# Side-chain changes in an antibody Fv modelled against a CSD domain-containing protein

The target was a CSD domain-containing protein from Cellulosimicrobium.

Target sequence: MHEEHAVMVGRRVPWGVFVALDDKTEVFVDAAKVGHLDPRSGDRCVVVILDDERSPARGSLLDVDREVARRHRTGEQPLR

Starting Fv, with VH and VL each numbered sequentially: VH: QVQLQQSGPELEKPGASVKISCKASGYTFTKYFMNWVKQSHGKSLEWIGLIYPGNDIASYNQKFRGKATLTVDKSSSTAYMDLLSLTSEDSAVYFCAREPTSGTGLDYWGSGTPVTVSS VL: DIELTQSPAIMSASPGEKVTMTCSASSSDILIHWYQQKSGTSPKRWIYDTSKLASGVPGRFSGSGSGNSYSLTISSVEAEDDATYYCQQSSTPTSTFGSGTKVEIK

Backbone model:
Amino acid sequence: MHEEHAVMVGRRVPWGVFVALDDKTEVFVDAAKVGHLDPRSGDRCVVVILDDERSPARGSLLDVDREVARRHRTGEQPLR
Amino acid sequence: QVQLQQSGPELEKPGASVKISCKASGYTFTKYFMNWVKQSHGKSLEWIGLIYPGNDIASYNQKFRGKATLTVDKSSSTAYMDLLSLTSEDSAVYFCAREPTSGTGLDYWGSGTPVTVSS
Amino acid sequence: DIELTQSPAIMSASPGEKVTMTCSASSSDILIHWYQQKSGTSPKRWIYDTSKLASGVPGRFSGSGSGNSYSLTISSVEAEDDATYYCQQSSTPTSTFGSGTKVEIK
């Protein structure tokens, strides 16, 4: 969870998009987590894992979620 | 080995409804899309829609909204398509076809279910 | 929806000839899949992601394309290639098929 991965974009449906890691592990990105990107099948992009307890795991393509993940890994936290 | 076993031919009158089944075996049913495709008299293929058994959500070609309804029974690994208010224009062969979430096309197809609407 | 226009609708070829058929898309830079269907049978995935051969497909088949134009080529046709070939896209939520190219081997 909170890891960024390079992925290949798969099938797009109205509620989101499937993406795959190099090992064929599948992640689903809800439509709300796609942002302004227009991912097409075969595109390469970066996904951040939000929830790895679901099957498939859930991820995000949003820059804000990637920034939160980086801060988590480096121990930086915003002031409350 | 992946198999998609479809129900047999249907002969119906205008105004009737029909339910076509597609029983999947040889793979994890909830991890692949199931697509449905219409073929009119050995010619054009039309995409009807898909359903993802993993979350039970269907998506339809707008042309077939109100005509076709896609459902699944996960316990029997079976996909269904209901065709409503049949007309002679619905006479065709209907295929189920599996699609990987990678979007790499329809990799396995059922044998097809002929539907004939007469009178 | 993305429209796919296949041409020609019907073509004839003699064994050993090179054949090329096209699939024109109304939106650019998509992935195209191709299906072979012989009379009385279900379609089979033949080429996927524009250029990748499905398992068991003979090496004389190739796919290519970019932008709005995609093609399937048979370098030296054989009698068993007598079939109809359909292109498909699923880059958008609504998938579409082309109308098919029927290849008749003399």

All structures and outcomes were computed rather than measured, with each change judged by a prediction of the interface.

## 1. VH Tyr52Ile, VH Ser102Gln and VL Ser90His

This mutant had a much lower predicted affinity than the starting Fv, which remained the parent sequence. VH Tyr52 had rested against target Phe18, VL Ser90 had packed against target Arg11 and shared a backbone hydrogen bond with it, and VH Ser102 had grazed target Gly10 and Arg11. The mutant could not be placed reliably, so the loss could not be traced to any one change.

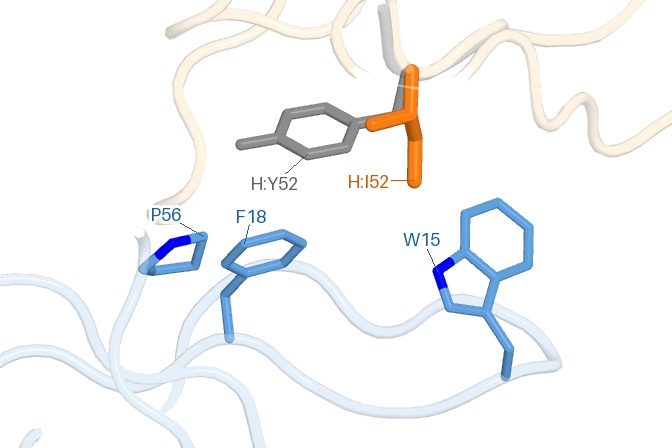
VH Tyr52Ile is overlaid on the parent pose near target Trp15, Phe18 and Pro56, with the old side chain gray, the new one orange and target residues blue. Dashes in these pictures mark polar contacts in a single prediction; some don't hold up in repeat predictions, and the text doesn't count them.

## 2. VH Ser59Leu

The calculation strongly disfavored VH Ser59Leu, and it was discarded. In the parent sequence, this small CDR-H2 serine lay against target Pro14. Leucine might seem a good partner for a proline ring, but no dependable binding geometry emerged. The space was probably too tight for the larger side chain.

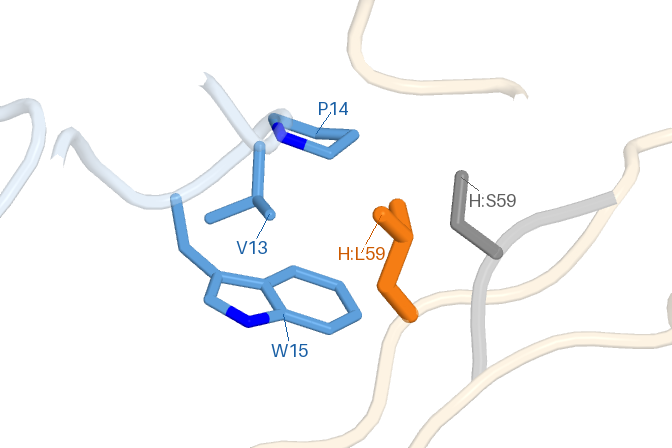
VH Ser59Leu is shown with target Val13, Pro14 and Trp15.

## 3. VL Ser95Trp

With VL Ser95Trp, predicted affinity was far lower, and the serine was retained. This CDR-L3 residue had only brushed target Arg11. An indole ring can stack against arginine when there is room, but the mutant had no well-defined pose, suggesting that tryptophan crowded the interface or distorted its own loop.

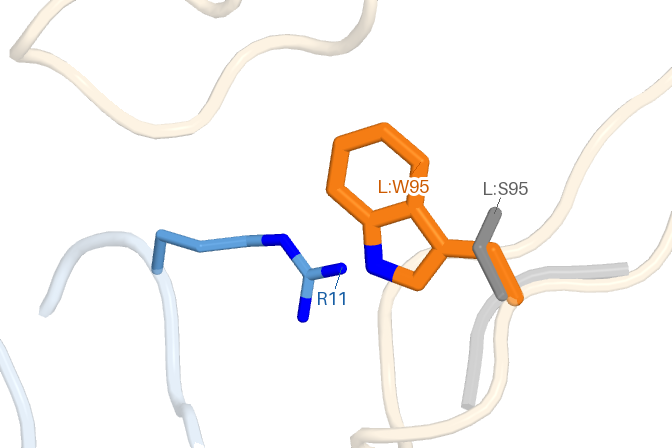
VL Ser95Trp is superimposed on the parent pose beside target Arg11.

## 4. VH Phe33Leu, VH Tyr52Asp and VH Ala58Gly

Together, these changes were heavily disfavored by the calculation, and none was kept. VH Phe33 in CDR-H1 had packed against target Arg11, Val13 and Phe18, with VH Tyr52 also meeting Phe18, while VH Ala58 had hardly reached target Trp15. Removing both aromatic rings and putting a charge beside a hydrophobic patch could explain why the mutant's placement was uncertain, although the individual effects were not separated.

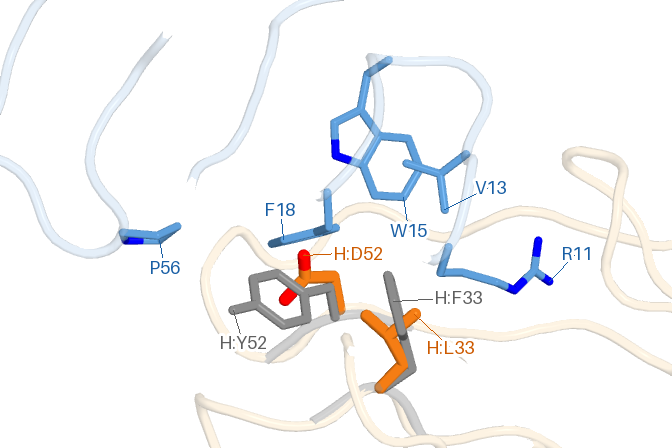
VH Tyr52Asp and Phe33Leu are laid onto the parent pose with target Arg11, Val13, Trp15, Phe18 and Pro56.

## 5. VH Tyr52Asn

On its own, VH Tyr52Asn gave a much lower predicted affinity and was dropped. A short amide replaced the CDR-H2 ring that had packed against target Phe18, and the complex could no longer be modelled with confidence. Like the isoleucine and aspartate tried earlier, asparagine lacks a broad aromatic face, which this contact appeared to need.

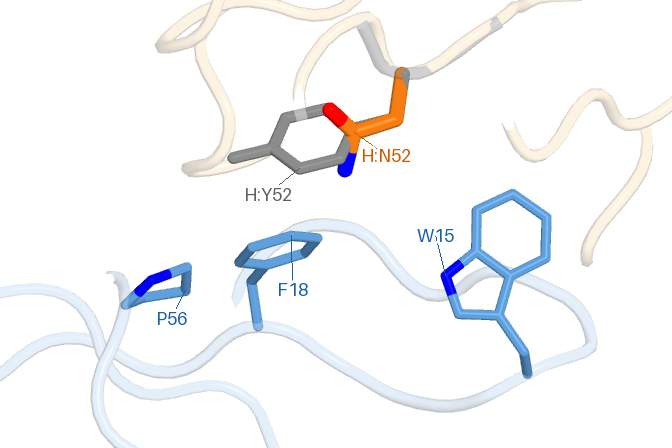
VH Tyr52Asn is overlaid on the parent pose near target Trp15, Phe18 and Pro56.

## 6. VH Leu50Gly, VH Ser59Thr and VL Pro93Ile

Predicted affinity was far lower for this combination, so the parent sequence stood. VH Leu50 had covered target Val13, and VH Ser59 had met target Pro14. VL Pro93 had touched both and shared a backbone hydrogen bond with target Arg11. No reliable pose was found. Glycine may have left a cavity, threonine may have crowded its neighbors, or CDR-L3 may have needed the rigidity of proline.

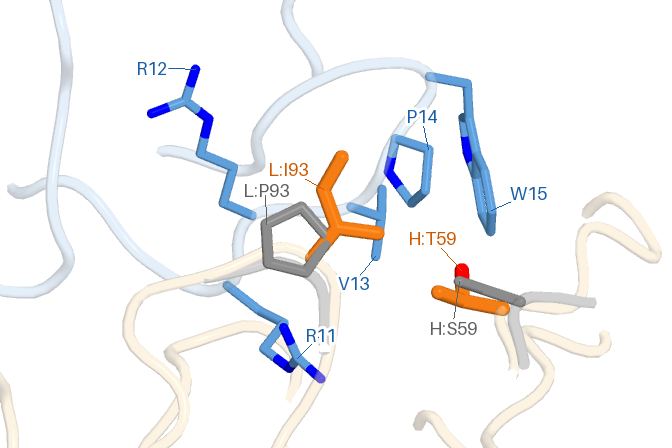
VL Pro93Ile and VH Ser59Thr are placed on the parent pose beside the target segment from Arg11 to Trp15.

## 7. VH Gly103Ala, VL Leu31Pro and VL Thr92Ile

The calculation strongly disfavored this mutant, and it was set aside. VH Gly103 had lightly touched target Gly10 and Arg11, VL Leu31 had packed against target Ser41, and VL Thr92 had shared a backbone hydrogen bond with target Arg11. The mutant's orientation was unresolved. Replacing glycine or introducing proline restricts the backbone, so altered loop shapes were one possible cause.

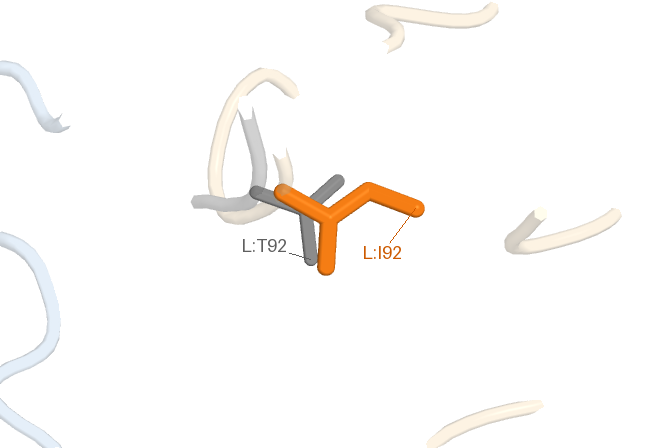
VL Thr92Ile is overlaid on the parent pose, with no target residue near enough to be drawn.

## 8. VH Glu99Arg, VH Pro100Val and VL Ser91Phe

These changes led to a much lower predicted affinity and were not carried forward. VH Glu99 in CDR-H3 had packed against target Arg11 and formed a salt bridge with it, whereas VH Pro100 and VL Ser91 had only skimmed target Arg11 and Arg12, respectively. The mutant yielded no trustworthy pose. Setting arginine against arginine was a plausible source of repulsion, though the other changes may also have contributed.

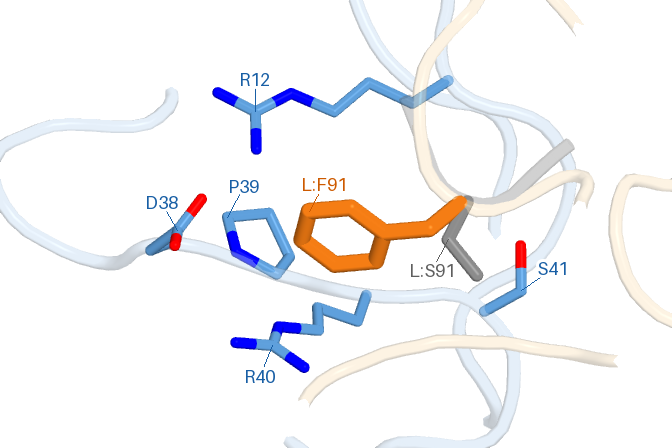
VL Ser91Phe is superimposed on the parent pose near target Arg12, Asp38, Pro39, Arg40 and Ser41.

## 9. VH Leu50Gln

VH Leu50Gln was sharply disfavored by the calculation, and leucine stayed. Its hydrophobic contact with target Val13 gave way to a complex with no settled geometry. Glutamine is similar in size, but its amide is costly to bury without hydrogen-bond partners. Consistent with the earlier glycine mutant, this CDR-H2 position seemed to require nonpolar bulk.

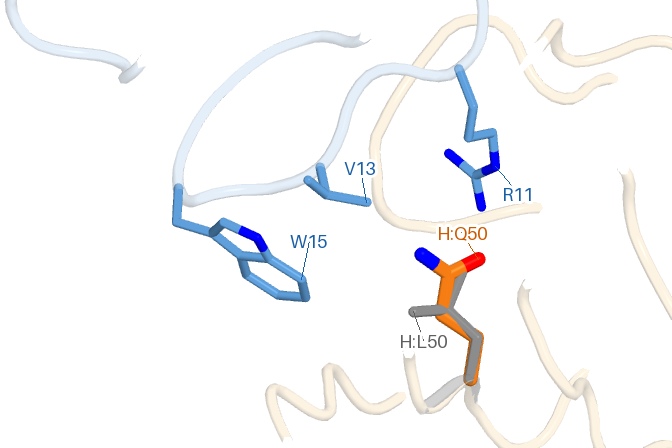
VH Leu50Gln is laid onto the parent pose with target Arg11, Val13 and Trp15.

## 10. VH Glu99Gln, VH Ser102Tyr and VL Thr92Glu

For this mutant, predicted affinity was far lower, leaving the parent sequence unchanged. Glutamine removed the charge with which VH Glu99 had paired with target Arg11. Tyrosine added bulk where VH Ser102 had grazed target Gly10 and Arg11, and glutamate replaced VL Thr92, another hydrogen-bond partner of that arginine. Without a reliable pose, the lost salt bridge remained only one candidate explanation.

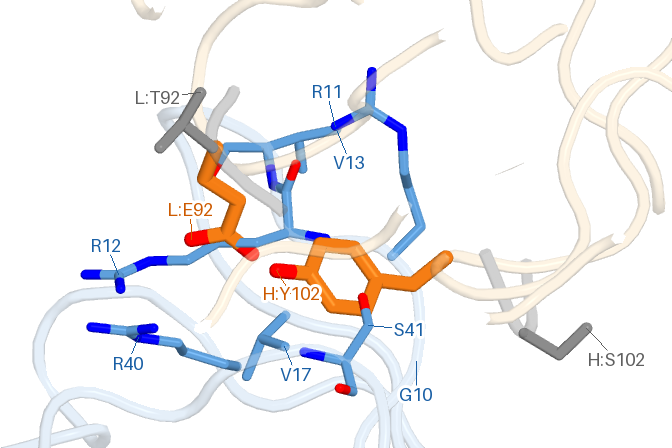
VH Ser102Tyr and VL Thr92Glu are overlaid on the parent pose near target Gly10, Arg11, Arg12, Val13, Arg40 and Ser41.

## 11. VH Ala58Ser, VL Ser91Asp and VL Ser95Thr

This mutant had a higher predicted affinity and became the parent sequence, with all three changes retained. VL Ser91 had scarcely reached target Arg12. Aspartate there formed salt bridges with target Arg12 and Arg40, packed against Arg40 and shared a backbone hydrogen bond with Arg12. VH Ser58 and VL Thr95, like their predecessors, only brushed target Trp15 and Arg11, respectively.

A carboxylate suited this basic patch in a way that the phenylalanine tried earlier could not. It was the likeliest source of the gain, but it was not tested alone.

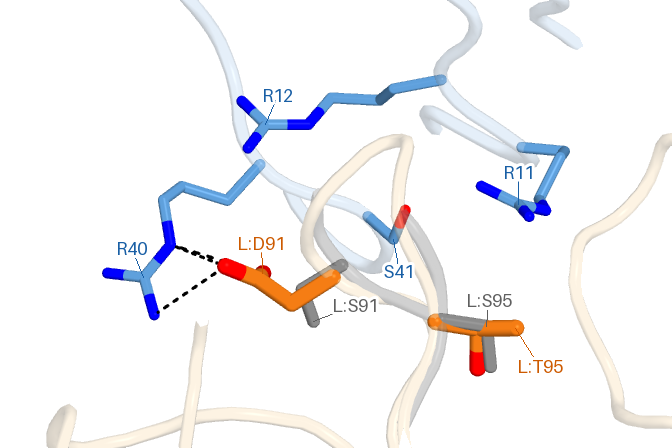
VL Ser91Asp and Ser95Thr are shown with target Arg11, Arg12, Arg40 and Ser41.

## 12. VL Leu31Arg

VL Leu31Arg lowered predicted affinity relative to the new parent sequence and was not adopted. The CDR-L1 leucine had by now only marginal contact with target Ser41 and Gly42. Arginine packed against both and hydrogen-bonded to Ser41, but VL Ser90 lost its packing against target Arg11. That loss, or the added positive charge near a basic surface, may have outweighed the local gains.

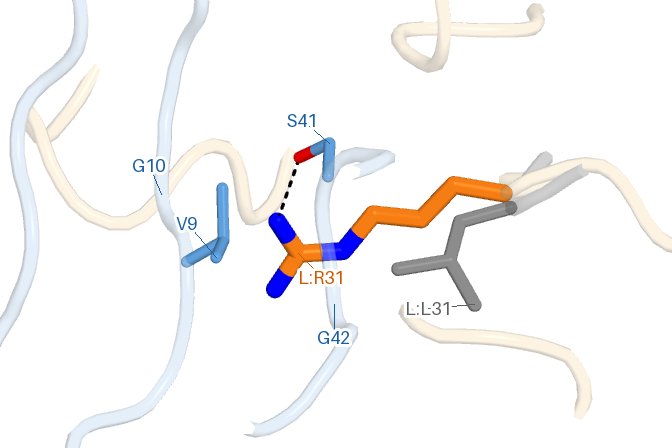
VL Leu31Arg is shown with target Val9, Gly10, Ser41 and Gly42.

## 13. VH Asn55Phe

The calculation favored VH Asn55Phe, which was added to the parent sequence. The CDR-H2 asparagine had made only glancing contact with target Trp15. Phenylalanine packed against target Phe28, Pro56 and Arg58, and VH Ser59 gained packing against target Trp15. An aromatic ring complements the flat faces of phenylalanine, proline and arginine, so the gain probably came from covering a patch that the short amide had left unused.

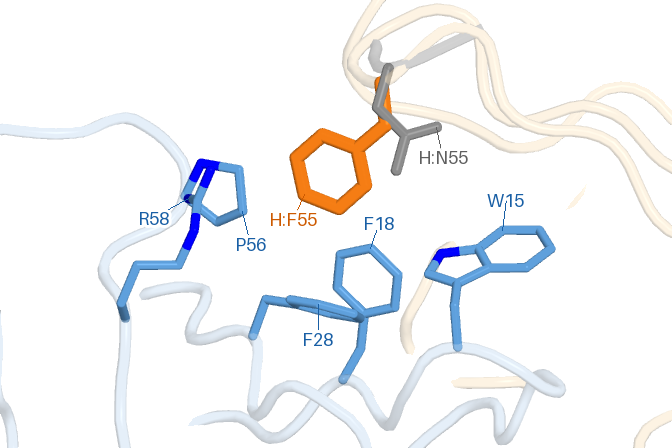
VH Asn55Phe is shown with target Trp15, Phe18, Phe28, Pro56 and Arg58.

## 14. VL Ser90Asp

Predicted affinity was essentially unchanged by VL Ser90Asp, and the parent sequence was kept. Aspartate packed against target Arg11 as serine had, without forming a salt bridge, while VL Asp91 lost its packing against target Arg40. Placing an acid near an arginine was apparently not enough without suitable geometry.

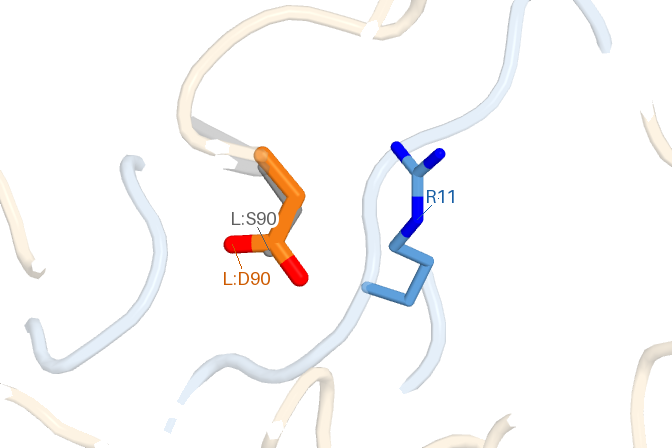
VL Ser90Asp is shown beside target Arg11.

## 15. VH Asp56Gly

VH Asp56Gly was neither favored nor disfavored by the calculation and was not retained. Neither residue made persistent contact with the target. Although it lay between the contacting VH Phe55 and Ile57, this CDR-H2 side chain appeared to contribute little.

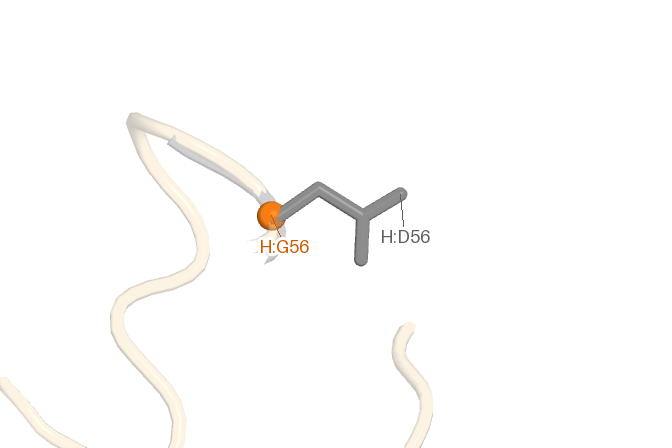
VH Asp56Gly is shown with no target residue close enough to be drawn.

## 16. VL Ser90Asn

With VL Ser90Asn, predicted affinity stayed about the same, so serine remained. Asparagine preserved the packing against target Arg11 and added a backbone hydrogen bond with it, and VL Thr95 also gained a hydrogen bond to that arginine. The contacts did not explain why these additions brought no benefit.

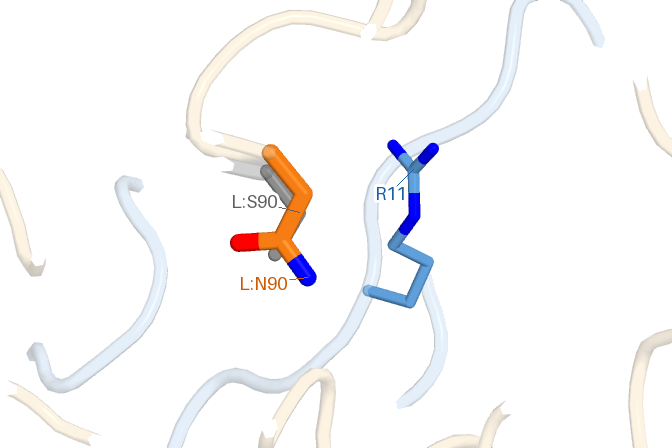
VL Ser90Asn is shown beside target Arg11.

## The resulting design and the preferences of the target

The best design was mutant 13, carrying VH Asn55Phe, VH Ala58Ser, VL Ser91Asp and VL Ser95Thr. Its predicted affinity was much higher than that of the starting Fv, although its interface was modelled with only moderate confidence.

Final sequence: VH: QVQLQQSGPELEKPGASVKISCKASGYTFTKYFMNWVKQSHGKSLEWIGLIYPGFDISSYNQKFRGKATLTVDKSSSTAYMDLLSLTSEDSAVYFCAREPTSGTGLDYWGSGTPVTVSS VL: DIELTQSPAIMSASPGEKVTMTCSASSSDILIHWYQQKSGTSPKRWIYDTSKLASGVPGRFSGSGSGNSYSLTISSVEAEDDATYYCQQSDTPTTTFGSGTKVEIK

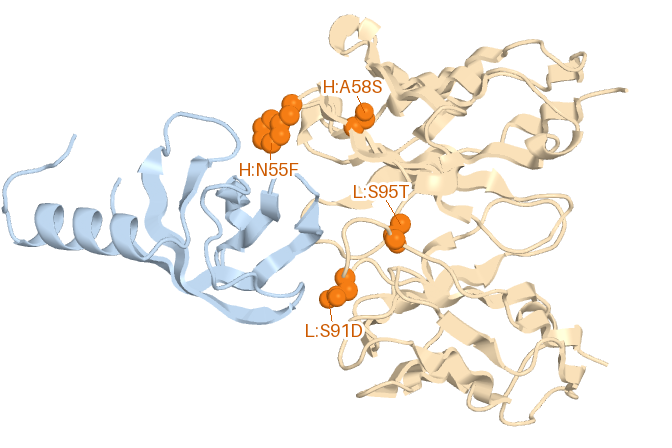
The whole final complex is shown with the target pale blue, the Fv pale orange and the side chains that differ from the start as orange spheres.

The predictions favored a binder that surrounded target Arg11. VH Glu99 supplied the opposing charge, VH Phe33 packed against it, and VH Thr101, VL Thr92 and VL Pro93 formed backbone hydrogen bonds with it. A second acid, VL Asp91, matched target Arg12 and Arg40. These roles rested on modelled contacts and combined changes.

Single changes gave more direct support to the nonpolar contacts of CDR-H2: an aromatic residue at VH 52 against target Phe18, a hydrophobic one at VH 50 against target Val13, and phenylalanine at VH 55 against target Phe28, Pro56 and Arg58. Small side chains were preferred at VH 59 and VL 95, while serine, aspartate and asparagine served about equally at VL 90.

The predictions argued against polar replacements at VH 50 and 52, bulky residues at VH 59 and VL 95, arginine at VL 31 and, less certainly, removal of the acid at VH 99.